Scientist: The target is a response regulatory domain-containing protein from Bacteroidota: MNMSSELKLENFNWSNKKILIAEDEDSNFRFLEMVLMRTSVKIFWAHDGIEAIKLAKLHNPDLILMDIKMPNMDGLEATREIKKFLPDVHIIAQTAFATENDEKLSFEAGCSDYLSKPIRAKKIIEVVSKYFE

The starting antibody Fv, with heavy (HC) and light (LC) chains each numbered sequentially, is: VH: QVQLQESGPGLVKPSETLSLTCTVSGYSISNGDSWNWIRQPFGKGLEWMGYIILEGLTNFNPSLKNRVTISRDTSKNQFSLKLSSVTAADTAVYYCARVKKRGKMEYWGQGTTVTVSS VL: DIQMTQSPSSLSASVGDRVTITCRASQDIYNYLNWYQQKPGKAPKLLIYYTSKLQSGVPSRFSGSGSGTDYTFTISSLQPEDIATYFCQQYDNGPNTFGGGTKLEIK

Modelled complex:
């Protein structure tokens, strides 16, 4: 099961896809970047919710990984704003608190899925691949 | 206040391995961030060598990646550089640097000179 | 990897002059570019990040602009303490790369 999923993803060429990552910590961003770069996907980096909205409008990404807790503007607020002009974009929440309430709030804001911290490399690949069919 | 300090031999013989350590004070490297090595040959530009992040994952300059290893020792609050098979072209000032946010190399060590000579 | 071509390699100017330094990337770097100042015997010091944002404590005479492959660093009125070498750095996907540097001198 897991080996089969891994092999499928490793064969994917996402060079025609764009992912926006909203993450203010360098090491967290670089971790996500290193996991995803095997697919040749183009990655844009937003450092807060305001930048996430701006870059989403500018680059029209195919998928967004959104850290919910960021300075200046939280990721749920940014998600609601982005869905106003990109209603079909898949937004994947990154949250430290994977409770039923956190999940509910993420989906109510317009997220398609979520990742609980600490985020595992296998889980990132698994979740992203669901939305790049 | 966060301080970074490079240490290691200032003279290394050709074909041997250059080994440097960056000691971090005032901040735990276990807290995250990326921990970088940069070098500068005398009178020349800066060359990024690589970084290590909390998960122990590394990324290296492709021109060096067959020769470079970066590791960490969180118990000593240190991260280290090894560069194998050195030549005179590897003579440079070596810096360690911390990046916390926005790709900014804001925190640098003072640099240490390594000369490759017999 | 991304090549950064910085020009000029050296520059002489008078106190009070406007100084302009450019970096050209071999491909679009989407404004993921920083500028550093380096004085002899010292480590580089960050001045400008994300193309145009001024680092805390840096004088406002320093500025940056650009997009795509072309980026510009400006000192609006050169001061004696600005004598240094200046470097750009891109941090888009993959490895970081620095420009070759611009040595700035007073006439």
């Amino acid at each position: 099961m897991n080996m089969s999923s891994e092999l499928k993803l490793e064969n994917f060429n996402w060079s025609n896809k764009k992912i926006l990552i909203a993450e203010d910590e360098d090491s967290n961003f670089r971790f996500l970047e290193m996991v995803l770069m095997r697919t040749s996907v183009k990655i844009f980096w937003a450092h807060d919710g305001i930048e996430a909205i701006k870059l989403a409008k500018l680059h029209n990404p195919d998928l967004i990984l959104m850290d919910i807790k960021m300075p200046n503007m939280d990721g749920l607020e940014a998600t609601r704003e982005i869905k106003k002009f990109l209603p079909d974009v898949h937004i994947i929440a990154q949250t430290a608190f994977a409770t039923e309430n956190d999940e509910k709030l993420s989906f109510e804001a317009g997220c398609s899925d979520y990742l609980s911290k600490p985020i595992r490399a296998k889980k990132i690949i698994e979740v992203v691949s669901k939305y790049f069919e | 206040q966060v301080q970074l300090q490079e240490s290691g031999p200032g003279l290394v013989k050709p074909s041997e391995t250059l080994s440097l350590t960056c000691t971090v004070s005032g901040y735990s490297i276990s807290n995250g961030d990326s921990w970088n090595w940069i070098r500068q040959p005398f009178g020349k530009g800066l060359e990024w060598m690589g970084y290590i992040i909390l998960e122990g994952l590394t990324n290296f300059n492709p021109s060096l990646k067959n020769r470079v290893t970066i590791s960490r020792d969180t118990s000593k609050n240190q991260f280290s550089l090894k560069l194998s098979s050195v030549t005179a072209a590897d003579t440079a000032v070596y810096y360690c640097a911390r990046v916390k946010k926005r790709g900014k190399m804001e925190y640098w060590g003072q640099g240490t000179t390594v000369t490759v000579s017999s | 990897d991304i090549q950064m071509t910085q020009s000029p390699s050296s520059l002489s100017a008078s106190v009070g002059d406007r100084v302009t330094i450019t970096c050209r990337a071999s491909q679009d770097i989407y404004n993921y570019l920083n500028w550093y100042q380096q004085k002899p015997g010292k480590a580089p010091k960050l001045l400008i990040y994300y193309t145009s944002k001024l680092q805390s404590g840096v004088p406002s005479r320093f500025s940056g602009s650009g997009s795509g492959t072309d980026y510009t660093f400006t000192i609006s009125s050169l001061q004696p303490e600005d004598i240094a070498t200046y470097f750009c750095q891109q941090y888009d996907n993959g490895p970081n790369t620095f420009g070759g540097g611009t040595k700035l001198e007073i006439k």

All structures and binding effects here are computed, not measured.

What does the first step, HC G103S with LC Y30D, do?

Colleague: HC G103 grazes target D26 and W45, while LC Y30 rests against target K42, F44 and H59. The pair is predicted to diminish binding sharply, leaving no reliable placement for the antibody. Aspartate may cover that patch poorly, or serine may crowd the HC loop. The starting design remains the current lead.

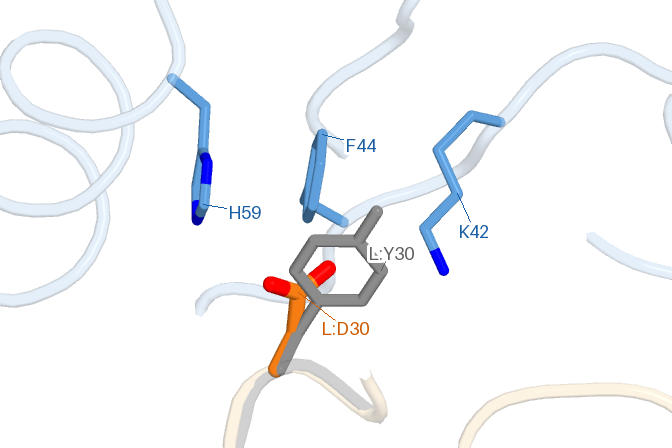
LC Y30D, overlaid on the earlier pose beside target K42, F44 and H59, with the old side chain gray, the new one orange and target residues blue. These views use one predicted model apiece and draw its polar contacts as dashes; the text counts only contacts that most of the models share.

Scientist: What about LC Y91W/D92W?

Colleague: LC Y91 contacts target W45 and hydrogen-bonds through its backbone to target R30; LC D92 forms a salt bridge with target K42. Computed binding goes far down, and the pose becomes uncertain. Adjacent tryptophans may be too bulky here.

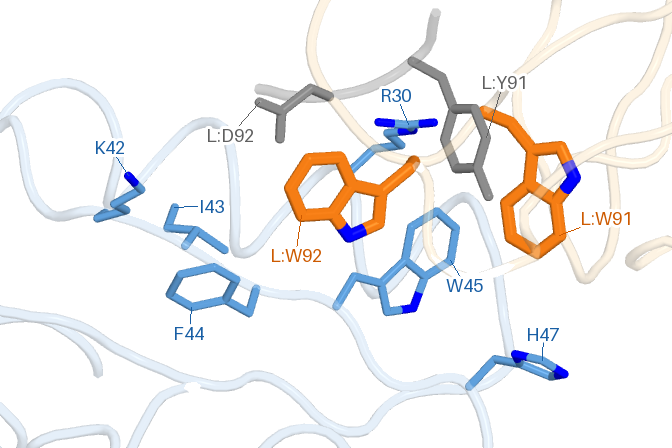
LC Y91W/D92W near target R30, K42 and W45.

Scientist: And LC Y91F/D92V?

Colleague: This removes the hydroxyl from the ring against target W45, and the charge facing target K42. It is a large predicted loss, again without a trustworthy pose. Since neither swap adds much bulk, the loop may need polar groups, though which position matters is unresolved.

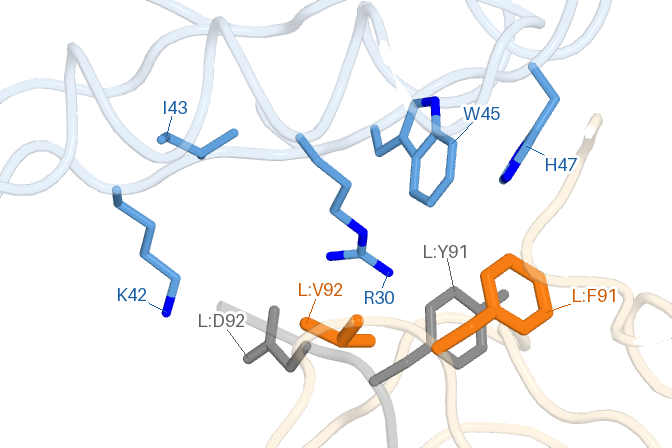
LC Y91F/D92V near target R30, K42 and W45.

Scientist: How does LC N93P/P95Y fare?

Colleague: LC N93 only brushes target E33, and LC P95 makes no lasting contact. The variant ranks higher and becomes the current lead. The new residues add no contacts themselves, but LC Y91 gains a hydrogen bond to target H47, LC D92 trades its target K42 salt bridge for packing on F29, and HC K101 settles against target D24. Moving the proline may reshape the loop and position its neighbours better.

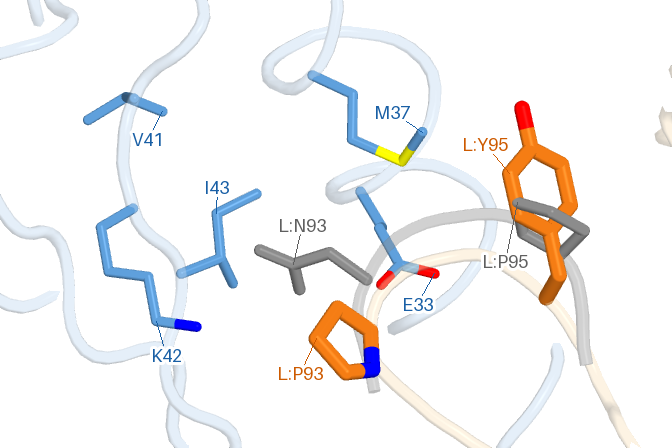
LC N93P/P95Y near target E33, M37 and K42.

Scientist: What happens with LC Y32F?

Colleague: LC Y32 lies against target W45 and H47 and hydrogen-bonds to the W45 backbone. Computed binding goes down. Phenylalanine keeps the packing but cannot make that bond, and the bond from HC S34 to target D26 also goes, as does the salt bridge from LC K53 to target E51. The hydroxyl probably helps anchor the antibody to the target's strand.

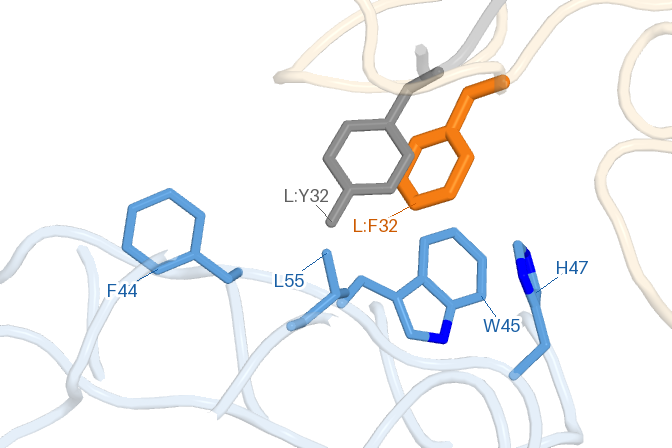
LC Y32F beside target W45 and H47.

Scientist: And HC L57Y with LC G94R?

Colleague: HC L57 touches target F31 and M34, and the LC G94 backbone hydrogen-bonds to target E33. This is expected to be a weaker binder. Those contacts survive and the arginine reaches target M37, but LC Y30 slips off target K42 and F44, and HC S34 loses target D26. The larger side chains may nudge the antibody out of position.

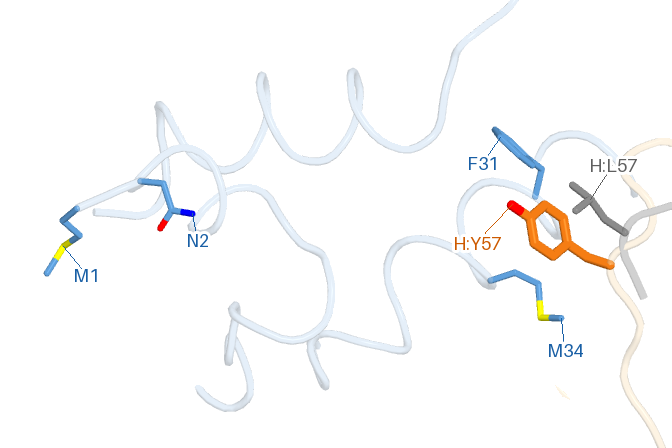
HC L57Y beside target F31 and M34.

Scientist: What does HC S34N do?

Colleague: The serine hydrogen-bonds to target D26. The swap is predicted to boost binding and joins the current lead. Asparagine bonds to the same residue, so the contacts alone don't explain the gain. Its longer amide side chain might meet the carboxylate at a better angle.

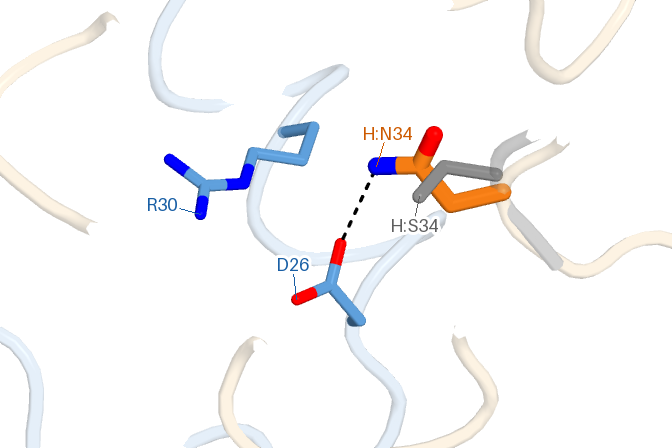
HC S34N beside target D26 and R30.

Scientist: How about HC L57A/R102V?

Colleague: HC L57 sits on target F31, while HC R102 lies along target H47 and forms salt bridges with D48 and E51. The variant ranks far lower. Alanine touches target M34 instead of F31. Valine keeps target H47 and adds a backbone bond to D26, but offers the acidic D48 and E51 no partner. Lost packing and lost polar contacts could both contribute.

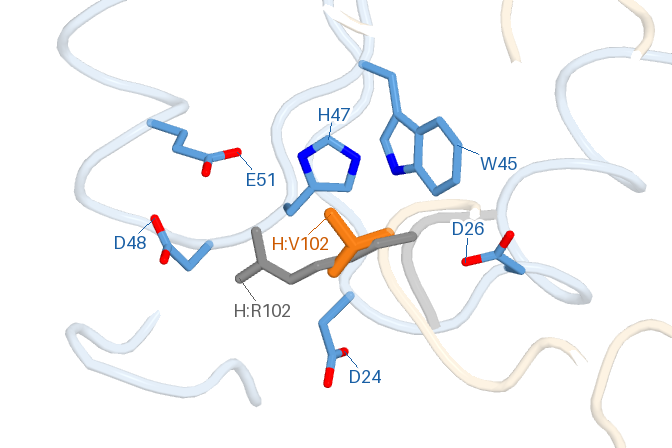
HC R102V near target H47, D48 and E51.

Scientist: And HC D33N/V99K?

Colleague: HC D33 sits near the like-charged target E25 and makes a backbone hydrogen bond to target S27; HC V99 touches target D26. The result is a predicted loss. Asparagine removes the like-charge pairing, but lysine creates another with target R30, which may offset any relief. LC G94 also loses its bond to target E33.

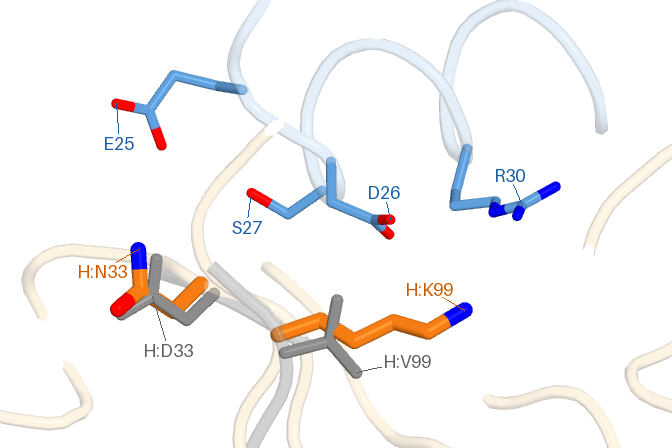
HC D33N/V99K among target E25, D26, S27 and R30.

Scientist: What about HC D33S with LC Y30M?

Colleague: These replace the aspartate near target E25 and the ring covering target K42, F44 and H59. Together they are predicted to diminish binding. Serine keeps the backbone bond to target S27, while methionine holds target F44 and H59 but misses K42. A flexible chain may cover this surface less well than a flat ring, though the serine could also be responsible.

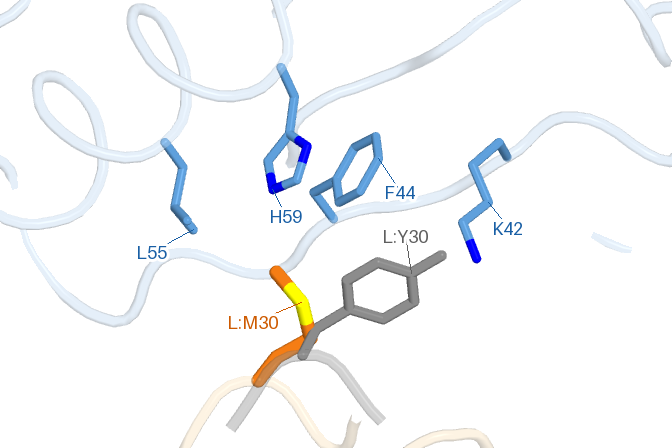
LC Y30M beside target K42, F44 and H59.

Scientist: Suppose HC D33S is paired with LC Y91D?

Colleague: HC D33 bonds to target S27, and LC Y91 engages target R30, W45 and H47. Computed binding goes down steeply. Serine now only skims target S27, and the new aspartate retains just the backbone bond to target R30. Neighbouring LC D92 loses target F29 and the salt bridge it makes with R30 in the current lead. The previous step had the same serine and a milder loss, so the missing tyrosine is the likelier cause.

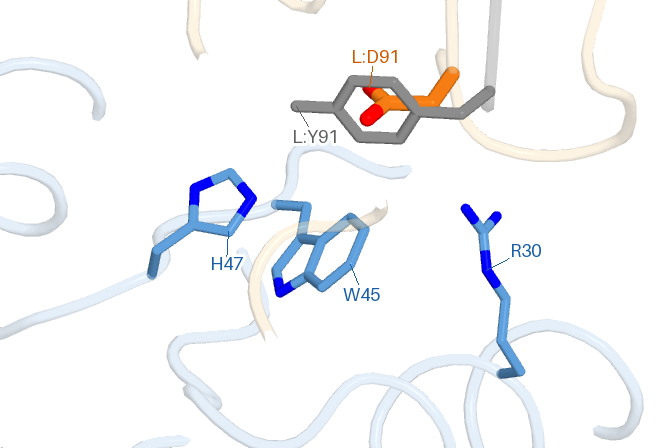
LC Y91D near target R30, W45 and H47.

Scientist: How does HC K100R with LC Y32W compare?

Colleague: HC K100 forms a salt bridge with target E25 and a backbone bond with D26. LC Y32 contacts target W45 and H47 and bonds to the W45 backbone. This is expected to be a much weaker binder. Arginine loses target E25, although HC K101 picks it up. Tryptophan keeps the packing but, like phenylalanine, lacks the bond to target W45. That again points to the hydroxyl, with added bulk perhaps compounding the loss.

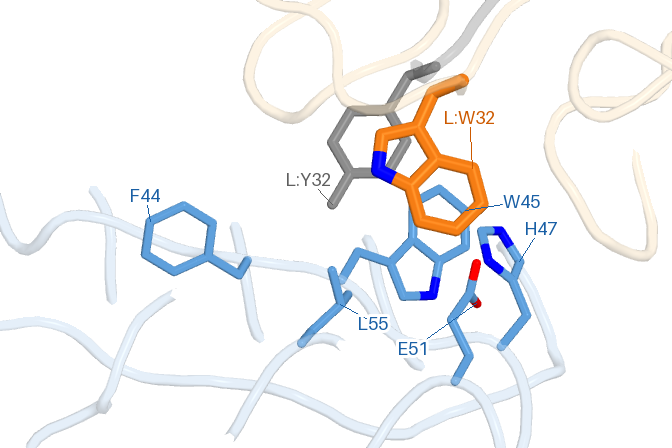
LC Y32W beside target W45 and H47.

Scientist: And HC Y51D with LC Y50R?

Colleague: HC Y51 leans on target R30, and LC Y50 on target H47 and E51. The predicted loss is large, and no dependable pose emerges. Each new charge looks complementary to a nearby target residue, but that apparently cannot make up for the packing the rings provide.

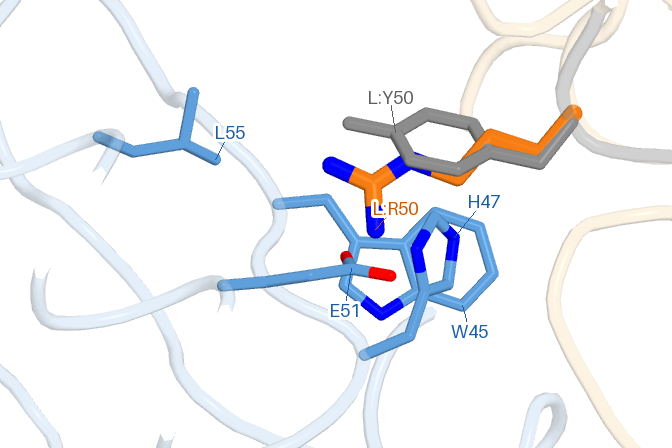
LC Y50R, overlaid on the earlier pose near target H47 and E51.

Scientist: What does HC D33Y do alone?

Colleague: It replaces the aspartate that neighbours target E25 and bonds to S27. The design ranks lower. The backbone bond stays, but HC N34 loses target D26 and HC K100 loses its salt bridge with target E25. No replacement tried here helps, so the aspartate may support the local loop arrangement despite its charge, though only this step isolates the position.

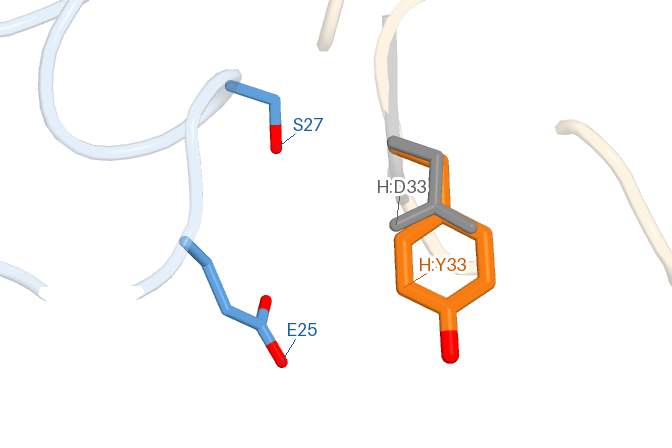
HC D33Y beside target E25 and S27.

Scientist: What about HC N59L/R102Y?

Colleague: HC N59 makes glancing contact with target M34, and HC R102 engages target H47, D48 and E51. Computed binding goes up, making this the current lead. Leucine has no persistent target contact. Tyrosine lies against target H47 and hydrogen-bonds to E51, while HC Y51 gains target M34 and LC G94 gains a backbone bond to target R30. Positive charge thus seems unnecessary at HC 102. Unlike valine, tyrosine offers both a ring and a long-reaching donor, though the credit cannot be separated from the leucine's.

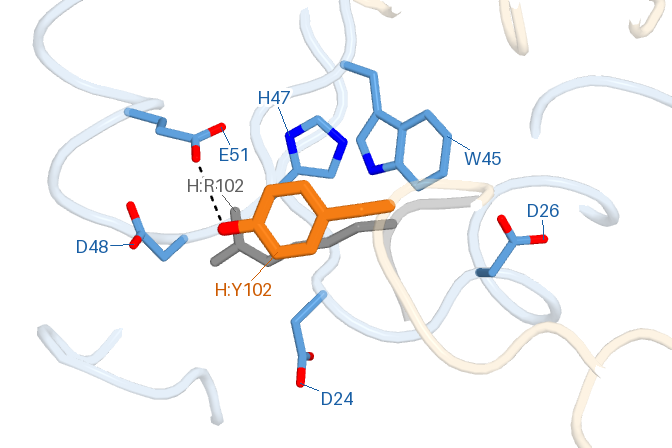
HC R102Y near target H47, D48 and E51.

Scientist: And LC D92N?

Colleague: LC D92 touches target F29 and W45, forms a salt bridge with R30 and sits near the like-charged E33. Predicted binding is essentially unchanged, so the current lead stays. Asparagine gives up those contacts and bonds to the target I43 backbone. LC Y95 reaches target M37, while HC K100 loses its bonds to target E25 and D26. The gains and losses seem to cancel.

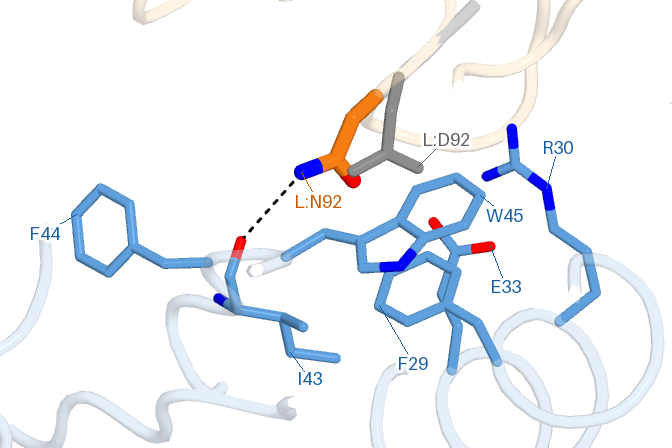
LC D92N near target R30, E33 and I43.

Scientist: Which design comes out best overall?

Colleague: The one carrying HC S34N/N59L/R102Y and LC N93P/P95Y. It is expected to be a much stronger binder than the start, and its interface is modelled with confidence. Its sequence is: VH: QVQLQESGPGLVKPSETLSLTCTVSGYSISNGDNWNWIRQPFGKGLEWMGYIILEGLTLFNPSLKNRVTISRDTSKNQFSLKLSSVTAADTAVYYCARVKKYGKMEYWGQGTTVTVSS VL: DIQMTQSPSSLSASVGDRVTITCRASQDIYNYLNWYQQKPGKAPKLLIYYTSKLQSGVPSRFSGSGSGTDYTFTISSLQPEDIATYFCQQYDPGYNTFGGGTKLEIK

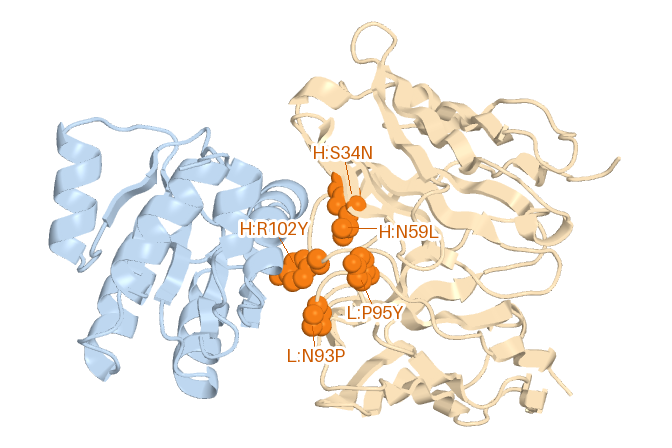
The final complex, with the target pale blue, the binder pale orange and side chains that differ from the start as orange spheres.

Scientist: So what does this target want from a binder?

Colleague: The predictions favor tyrosines around target W45, H47 and E51, at LC 32, 50 and 91 and HC 102, most of them combining packing with hydrogen bonding. The clearest case is the LC Y32 hydroxyl. LC Y30 covers target K42, F44 and H59, while HC Y51, I53 and L57 supply aromatic and aliphatic packing along the target helix bearing R30, F31 and M34.

The acidic target stretch D24 to D26 is met by HC K100 and K101, and D26 prefers asparagine to serine at HC 34. LC 92 accepts aspartate or asparagine, and proline at LC 93 with tyrosine at LC 95 appears to help indirectly.

The predictions argue against trading contacting tyrosines for charged residues, adding tryptophan bulk, shortening HC L57 and R102 together, placing lysine near target R30, or replacing HC D33 merely because it neighbours an acid. Most of these cautions rest on paired swaps, so they apply more firmly to the combinations than to any single residue.